An antibody Fv against a bacterial DUF503 protein

The starting design is an antibody Fv that sits across the strands and neighboring loops of a bacterial DUF503 domain-containing protein. All structures and binding effects here come from computation, and none has been measured in an experiment.

Target sequence: MFTGICRLDLMLHGSGSLKDKRRILKSIIEKLKNRYNVSVAEVGSNDKWQTASIGVSTVSNSRLQTDRVLDAVIRFVETDVRVEITYCHRETI

Starting design: VH: QVQLVQSGGEVKKPGASVKVSCKASGYELITKYMSWVRQAPGQGLEWMGWIKLEIGYANYEQKFQGRVTMTTDTSTGTAYMELRSLTSDDTAVYYCARRGIATLSRNIYIVIHVWGQGTTVTVSS VL: DIQLTQSPDSLAVSLGERATINCKSSQSLLNSNKEKNALAWYQQKPGQPPKLLIYWFPNRASGVPDRFSGSGSGTDFTLTISSLQAEDVAVYYCQQRYNSFRTFGGGTKVDIK

Predicted structure:
Amino acid sequence: MFTGICRLDLMLHGSGSLKDKRRILKSIIEKLKNRYNVSVAEVGSNDKWQTASIGVSTVSNSRLQTDRVLDAVIRFVETDVRVEITYCHRETI
Amino acid sequence: QVQLVQSGGEVKKPGASVKVSCKASGYELITKYMSWVRQAPGQGLEWMGWIKLEIGYANYEQKFQGRVTMTTDTSTGTAYMELRSLTSDDTAVYYCARRGIATLSRNIYIVIHVWGQGTTVTVSS
Amino acid sequence: DIQLTQSPDSLAVSLGERATINCKSSQSLLNSNKEKNALAWYQQKPGQPPKLLIYWFPNRASGVPDRFSGSGSGTDFTLTISSLQAEDVAVYYCQQRYNSFRTFGGGTKVDIK
Repeated sequence: MFTGICRLDLMLHGSGSLKDKRRILKSIIEKLKNRYNVSVAEVGSNDKWQTASIGVSTVSNSRLQTDRVLDAVIRFVETDVRVEITYCHRETI
Repeated sequence: QVQLVQSGGEVKKPGASVKVSCKASGYELITKYMSWVRQAPGQGLEWMGWIKLEIGYANYEQKFQGRVTMTTDTSTGTAYMELRSLTSDDTAVYYCARRGIATLSRNIYIVIHVWGQGTTVTVSS
Repeated sequence: DIQLTQSPDSLAVSLGERATINCKSSQSLLNSNKEKNALAWYQQKPGQPPKLLIYWFPNRASGVPDRFSGSGSGTDFTLTISSLQAEDVAVYYCQQRYNSFRTFGGGTKVDIK
């Protein structure tokens, strides 16, 4: 059994409020859950509206498949025009 | 390692437009943003905006909104910045810059550390 | 709308002496996790593009000598050159990376006294 985890720190383009941030993150989180076999949530402080962090985890019986899911998640987030990835931590256990 | 090569310097009259090109060559490992920064003579660095090269989506600094267009030609690996309605205040060196990775163990930081050589644009009557 | 104020505007320091450059932000640059400051420092020599020195303050970029270091957090940041060398003559810029606008400071010119 292999567990993939990553944390993505994001800059939120065009966010003008905590309400804007929550709308953007909810959208991204829901899309990730719908497209991939992942658990995902906002992590870190919620009082910042221009930045955010999301945590992602996945499990598989293949290290290769686990890494592929994390790669796909990262690519999916990178194509969203509302955010920019500024930092990534990832591990496969 | 990626290198950025920009188009040559230009002299323009007030009211004209300029289009600066920036071509990426060499090996590149990360997602493709292209940022544009300018520097007027004797002045500091001024951020103009960026473009996500894969999808053509651009974000502009408010000062340049409506006057600037950033585009890309993915077939040639070339990004473009067009600035319209030039005035003498637009005389500057224009730089393109690309994201890279700085790594501390399992921590991957996205940084801006690859710069083009600069393109001098002179706006004079 | 984040403003960065650098001080001093220019600085003359004898070879081998300490140079200290300050950057002050109009708001905190700590990220959502309160772990990292979204601030960078660049060195620019005449006729050259900027070169990255410090990223996600105070991390030194690859190939940057140990004499360059950063201290501070939140709104107040200091770049120190512990023993000025001839090749350190340049203009130094701080840049915020907290939001989409990526504001630069006004620059600090460092010369040999």

Binder residues are marked HC (heavy chain) or LC (light chain) and numbered sequentially along each chain, not by an antibody scheme. Unmarked residues are the target's.

CDR-H3 runs alongside the strand from E84 to E91, with HC I108 and HC I110 pairing backbone to backbone with C88 and T86. HC R99 and LC R102 form salt bridges with E84, while CDR-H2 covers H13 and the region from E78 to V83. CDR-L1 meets R7, D9, S45 and S53. Each candidate is built from, and compared with, the best design so far, called the incumbent.

Candidate 1. HC Y33R + HC N107P gives a large predicted loss. In the incumbent, HC Y33 rests against E84, and HC N107 hydrogen-bonds to Y87 and H89. Arginine might seem a good match for E84, but it replaces a flat ring with a flexible charge, and proline has no polar side chain and constrains the loop. The candidate has no reliable binding pose, so the damage cannot be apportioned.

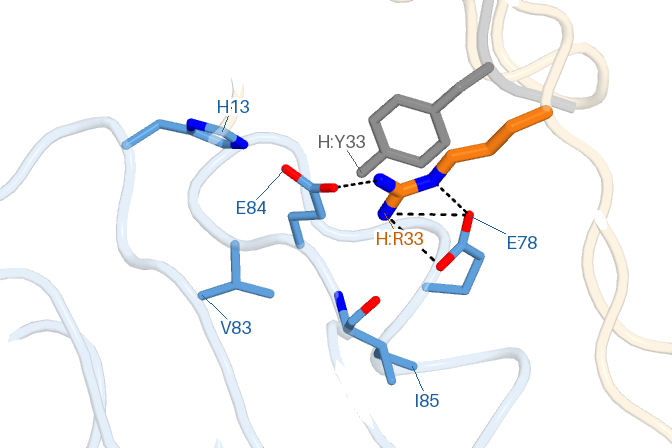
HC Y33R near H13, E78, V83, E84 and I85, with the old side chain gray, the new one orange and target residues blue. In every panel, a dashed line is a polar contact in that particular model; a bond that most other predictions lack is treated as absent in the text.

Candidate 2. HC N107Y + LC N99D is predicted to bind more weakly. The tyrosine lies against Y87 and H89 without the asparagine's hydrogen bonds, and the backbone bond from HC I110 to T86 also goes. LC position 99 only grazes M11 and Q50 in either form, so the disturbed strand contacts are the likelier cause.

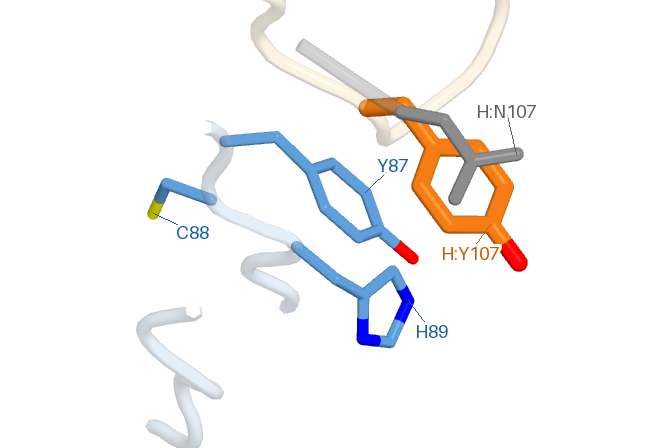
HC N107Y with Y87, C88 and H89.

Candidate 3. LC S28R comes out behind in the prediction. The serine only skims K48, and the arginine finds no stable partner. Further along CDR-L1, LC N33 loses its hydrogen bonds to D9 and S53, and LC S32 leaves A52. A long, positive side chain near K48 may shift the loop, letting a peripheral mutation spoil contacts elsewhere.

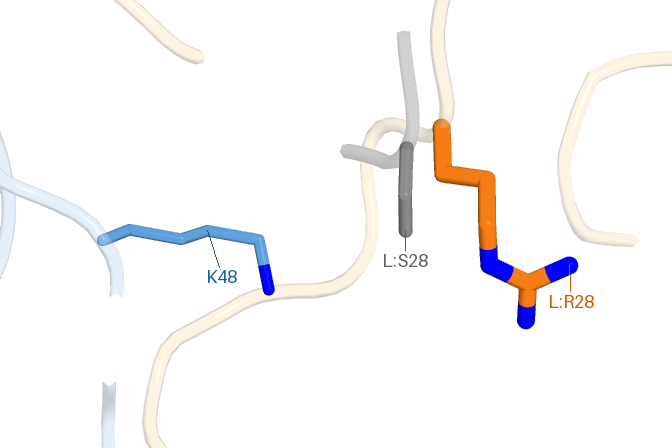
LC S28R with K48.

Candidate 4. HC I110A + LC W56E is a far poorer predicted binder. Both original side chains press against T86. Alanine removes most of one nonpolar surface, and glutamate swaps the other for a charge. No dependable pose emerges, plausibly because this part of the strand loses its cover from both chains at once.

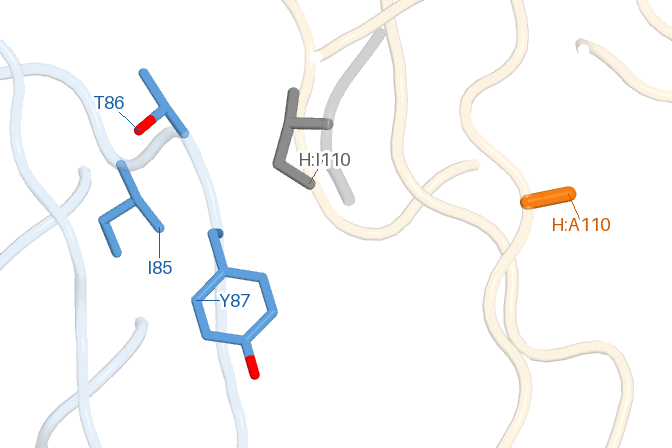
HC I110A with I85, T86 and Y87, the variant laid onto the earlier design's pose.

Candidate 5. LC K36F + LC S100N is expected to reduce affinity sharply. LC K36 sits near the like-charged R7, but it also forms a salt bridge with D9 and leans on Y87. Phenylalanine would remove the attraction along with the repulsion, while the larger asparagine may not reproduce the hydrogen bond from LC S100 to H13. With the pose uncertain, either could be responsible.

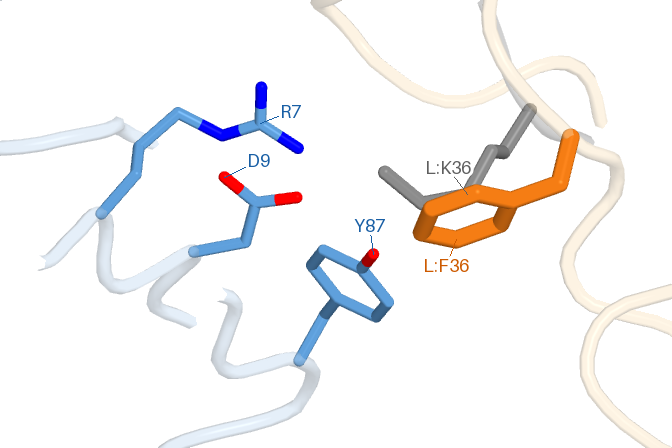
LC K36F with R7, D9 and Y87.

Candidate 6. LC S32G + LC N99M leaves predicted binding about level, and the incumbent stays. Glycine gives up the serine's backbone bond to S45 and its snug fit against T51 and A52, and methionine remains as marginal as the asparagine. LC N33 loses its bond to D9, but HC I30 and HC I55 gain contact with I74 and T79, which may compensate.

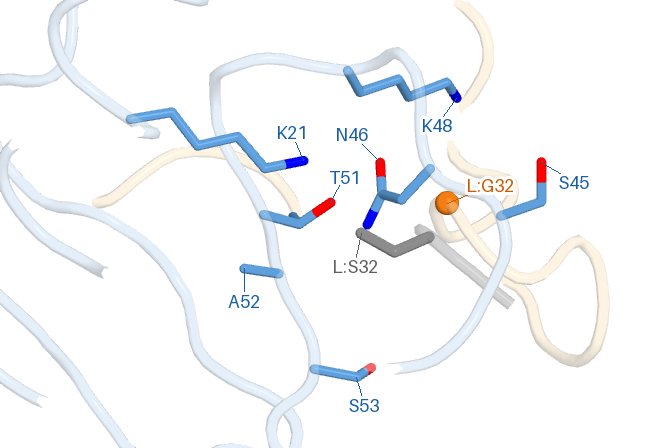
LC S32G with S45, T51, A52 and neighboring target residues.

Candidate 7. HC Y33R + HC I108V + LC K34L falls far behind in the prediction. Valine trims the side chain lying against C88, and leucine replaces a lysine that scarcely reaches S45. As in candidate 1, the ring against E84 is gone and no trustworthy pose results. Suspicion falls on HC Y33R, although it is never tested alone.

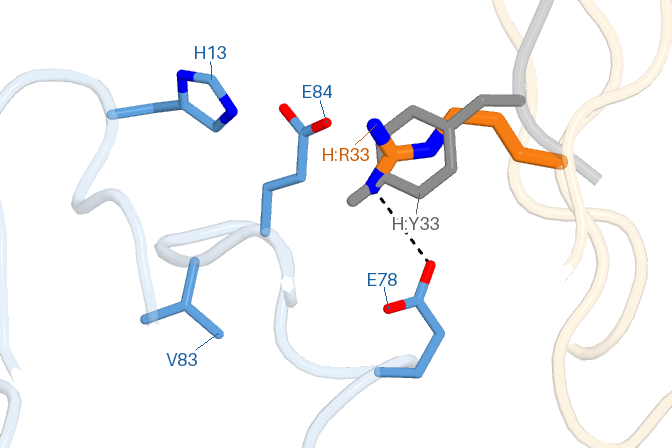
HC Y33R with H13, E78, V83 and E84.

Candidate 8. HC Y57M + HC R106S brings a predicted loss. Methionine keeps the tyrosine's contact with V81. Serine makes a backbone bond with R90, but it loses the arginine's packing and salt bridge with E91. The missing charge pair is the most visible explanation.

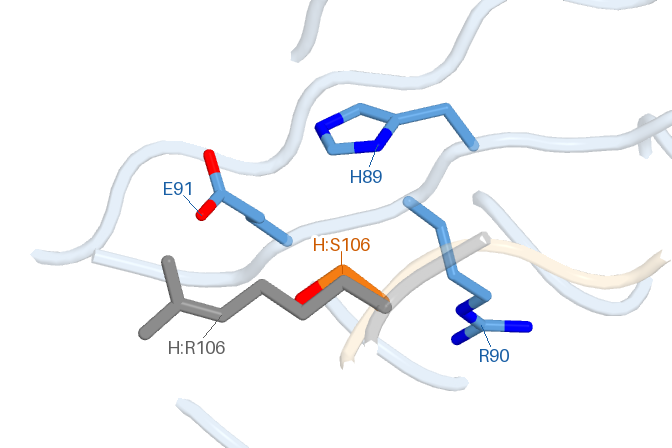
HC R106S with H89, R90 and E91.

Candidate 9. LC R97N is predicted to bind more tightly and becomes the incumbent. The arginine only brushes M11 and E84, forming no salt bridge, and the asparagine brushes M11 alone. Meanwhile, HC I110 gains contact with I85. Removing a bulky, poorly used charge may let CDR-H3 settle closer to the strand.

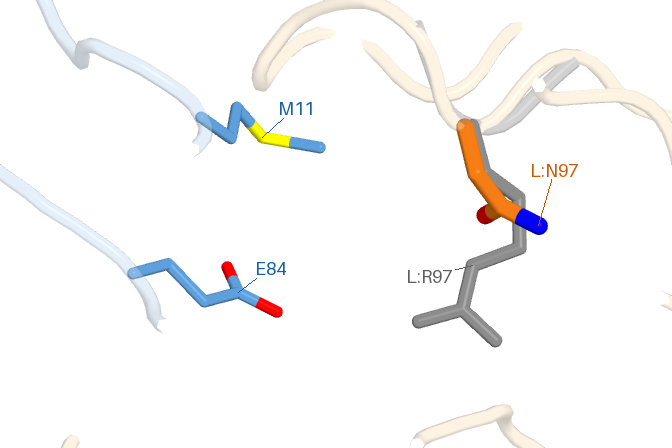
LC R97N with M11 and E84.

Candidate 10. With HC Y57S + HC N107G, the predicted loss is large. Serine offers V81 much less surface than the tyrosine ring, and glycine has no side chain to bond with Y87 and H89. The pose cannot be placed with confidence. Proline, tyrosine and glycine at HC 107 all accompany losses, suggesting that the small amide matters, though each comes with another mutation.

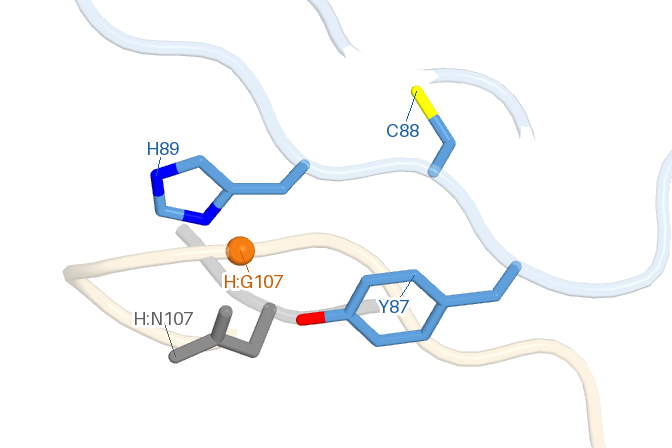
HC N107G with Y87, C88 and H89.

Candidate 11. HC I55K + HC A102I comes out ahead in the prediction, and both mutations carry forward. Lysine keeps the isoleucine's contact with V81, as its hydrocarbon stem allows, while HC 102 has no lasting target contact before or after. LC W56 gains a hydrogen bond to the T86 backbone, and HC R106 loses a backbone bond to H89. These shifts do not clearly explain the result.

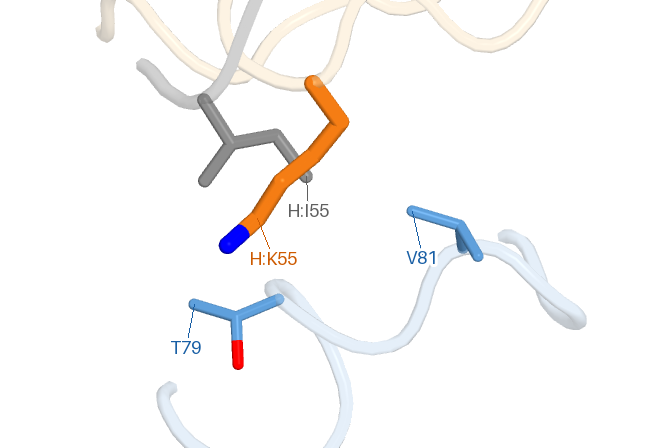
HC I55K with T79 and V81.

Candidate 12. HC I110L + LC R102G is predicted to bind much more weakly. Leucine preserves the contacts with I85 and T86, backbone bond included. Glycine, however, abandons both the arginine's contact with M11 and its salt bridge with E84. That points to LC R102G, and the contrast with candidate 9 suggests that an arginine's value depends on whether it reaches its partner.

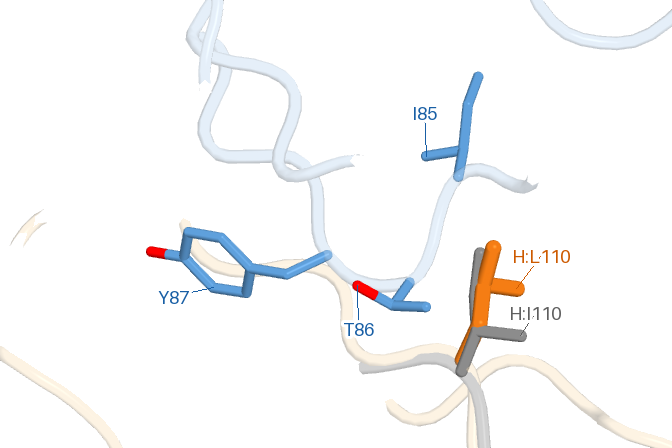
HC I110L with I85, T86 and Y87.

Candidate 13. HC T31D + HC L104R is a better predicted binder and takes over as the incumbent. Neither position holds a steady contact with the target, before or after. An effect on loop shape or longer-range electrostatics is possible, but the contacts offer no explanation.

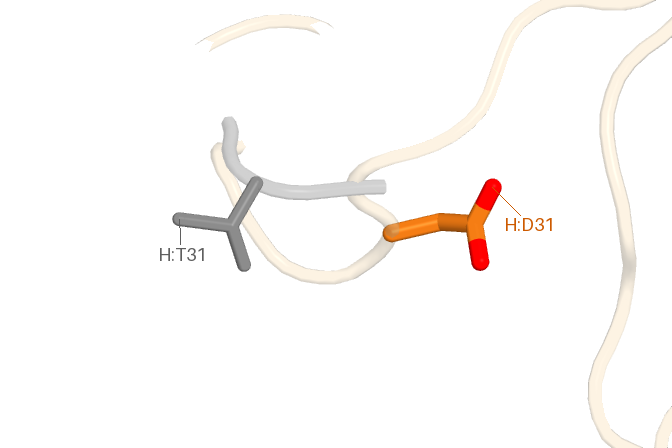
HC T31D, with the old binder laid onto the new pose and no target residue close enough to draw.

Candidate 14. LC L30Y + LC E35G + LC N99S is expected to reduce affinity greatly. LC 30 stays clear of the target, glycine removes the salt bridge from LC E35 to R7, and serine drops the contact LC N99 now has with Q50. LC N31 also loses its bond to D9, and LC S32 its hold on S45 and A52. CDR-L1 appears to rearrange, and a new salt bridge from LC K34 to D9 does not make up for it.

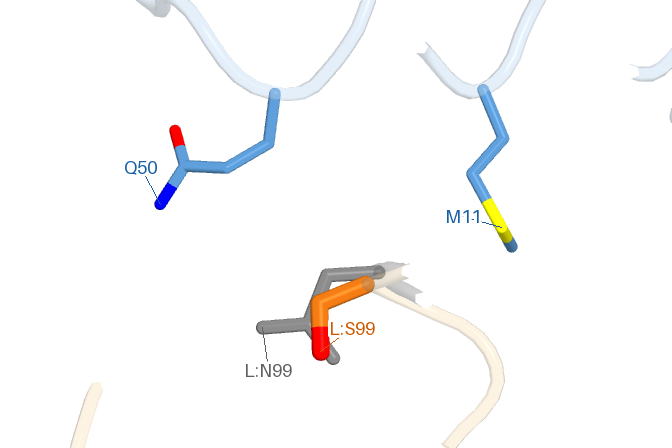
LC N99S with M11 and Q50.

Candidate 15. HC D31G + HC I108H + LC Y98F yields a predicted gain, and all three join the incumbent. Unlike the aspartate, HC G31 hydrogen-bonds through its backbone to E78, perhaps because removing a negative side chain allows a closer approach. HC K32 and HC K52 add a backbone bond and a salt bridge to E78, while HC R99 loses its bridge there. Histidine keeps the pairing with C88 but leaves R90, and phenylalanine adds K48 to the tyrosine's contacts with Q50 and T51. The credit cannot be divided.

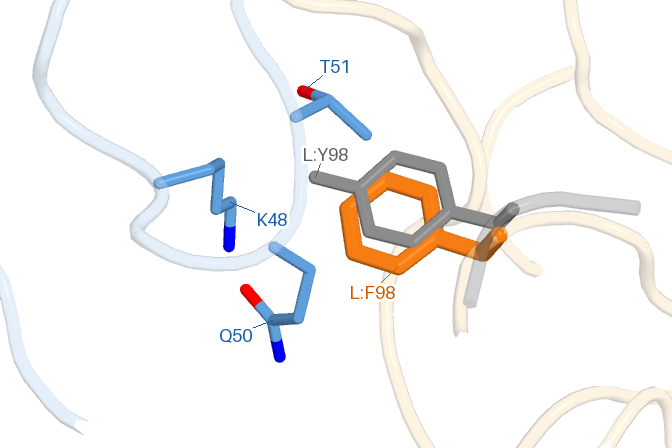
LC Y98F with K48, Q50 and T51.

Candidate 16. HC K32Y + HC R106F is a much poorer predicted binder. Tyrosine loses the lysine's backbone bond to E78, and HC I30 lets go of I85. Phenylalanine still lies against H89 and E91 and pairs with the R90 backbone, but it cannot form the salt bridge. As in candidate 8, other contacts seem a poor substitute for that charge, although the CDR-H1 mutation may contribute too.

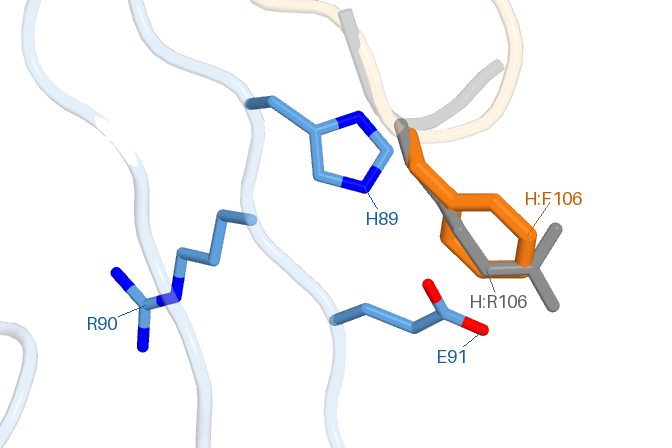
HC R106F with H89, R90 and E91.

The best design is candidate 15, which is predicted to bind far more tightly than the start and has a confidently modelled interface. Relative to the start, it carries HC T31G + HC I55K + HC A102I + HC L104R + HC I108H + LC R97N + LC Y98F.

Final design: VH: QVQLVQSGGEVKKPGASVKVSCKASGYELIGKYMSWVRQAPGQGLEWMGWIKLEKGYANYEQKFQGRVTMTTDTSTGTAYMELRSLTSDDTAVYYCARRGIITRSRNHYIVIHVWGQGTTVTVSS VL: DIQLTQSPDSLAVSLGERATINCKSSQSLLNSNKEKNALAWYQQKPGQPPKLLIYWFPNRASGVPDRFSGSGSGTDFTLTISSLQAEDVAVYYCQQNFNSFRTFGGGTKVDIK

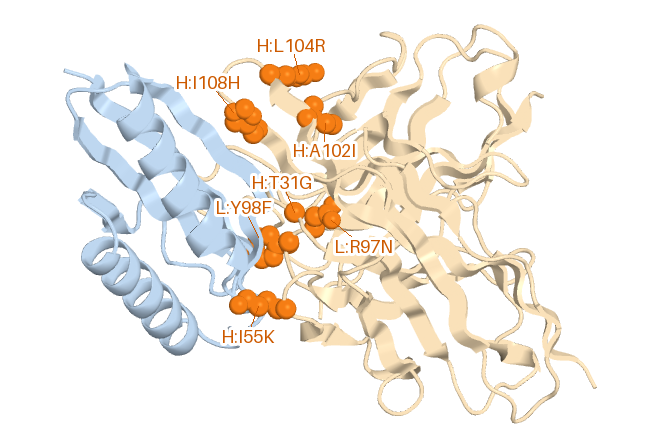
The whole final complex, with the target pale blue, the binder pale orange and side chains that differ from the start as orange spheres.

The predictions favor a binder that pairs its CDR-H3 backbone with T86, C88 and R90. They favor a small amide at HC 107 for Y87 and H89, and bulky side chains at HC I110 and LC W56 over T86. HC 108 can keep its backbone pairing as isoleucine or histidine. Around the strand, the favored arrangement has arginines at HC 106 and LC 102 facing E91 and E84, a ring at HC 33 against E84, and hydrocarbon surface over V81. It also has a CDR-H1 backbone and HC K52 close to E78.

On the other side, the predictions favor an undisturbed CDR-L1, with LC E35 facing R7, and LC N31, LC N33 and LC K36 meeting D9. The changes to avoid are those that remove these charge pairs, trade directed hydrogen bonds for bulk, strip the cover from T86 or put arginine at LC 28. Since most mutations are tested in groups, these preferences are firmer for whole patches than for single residues.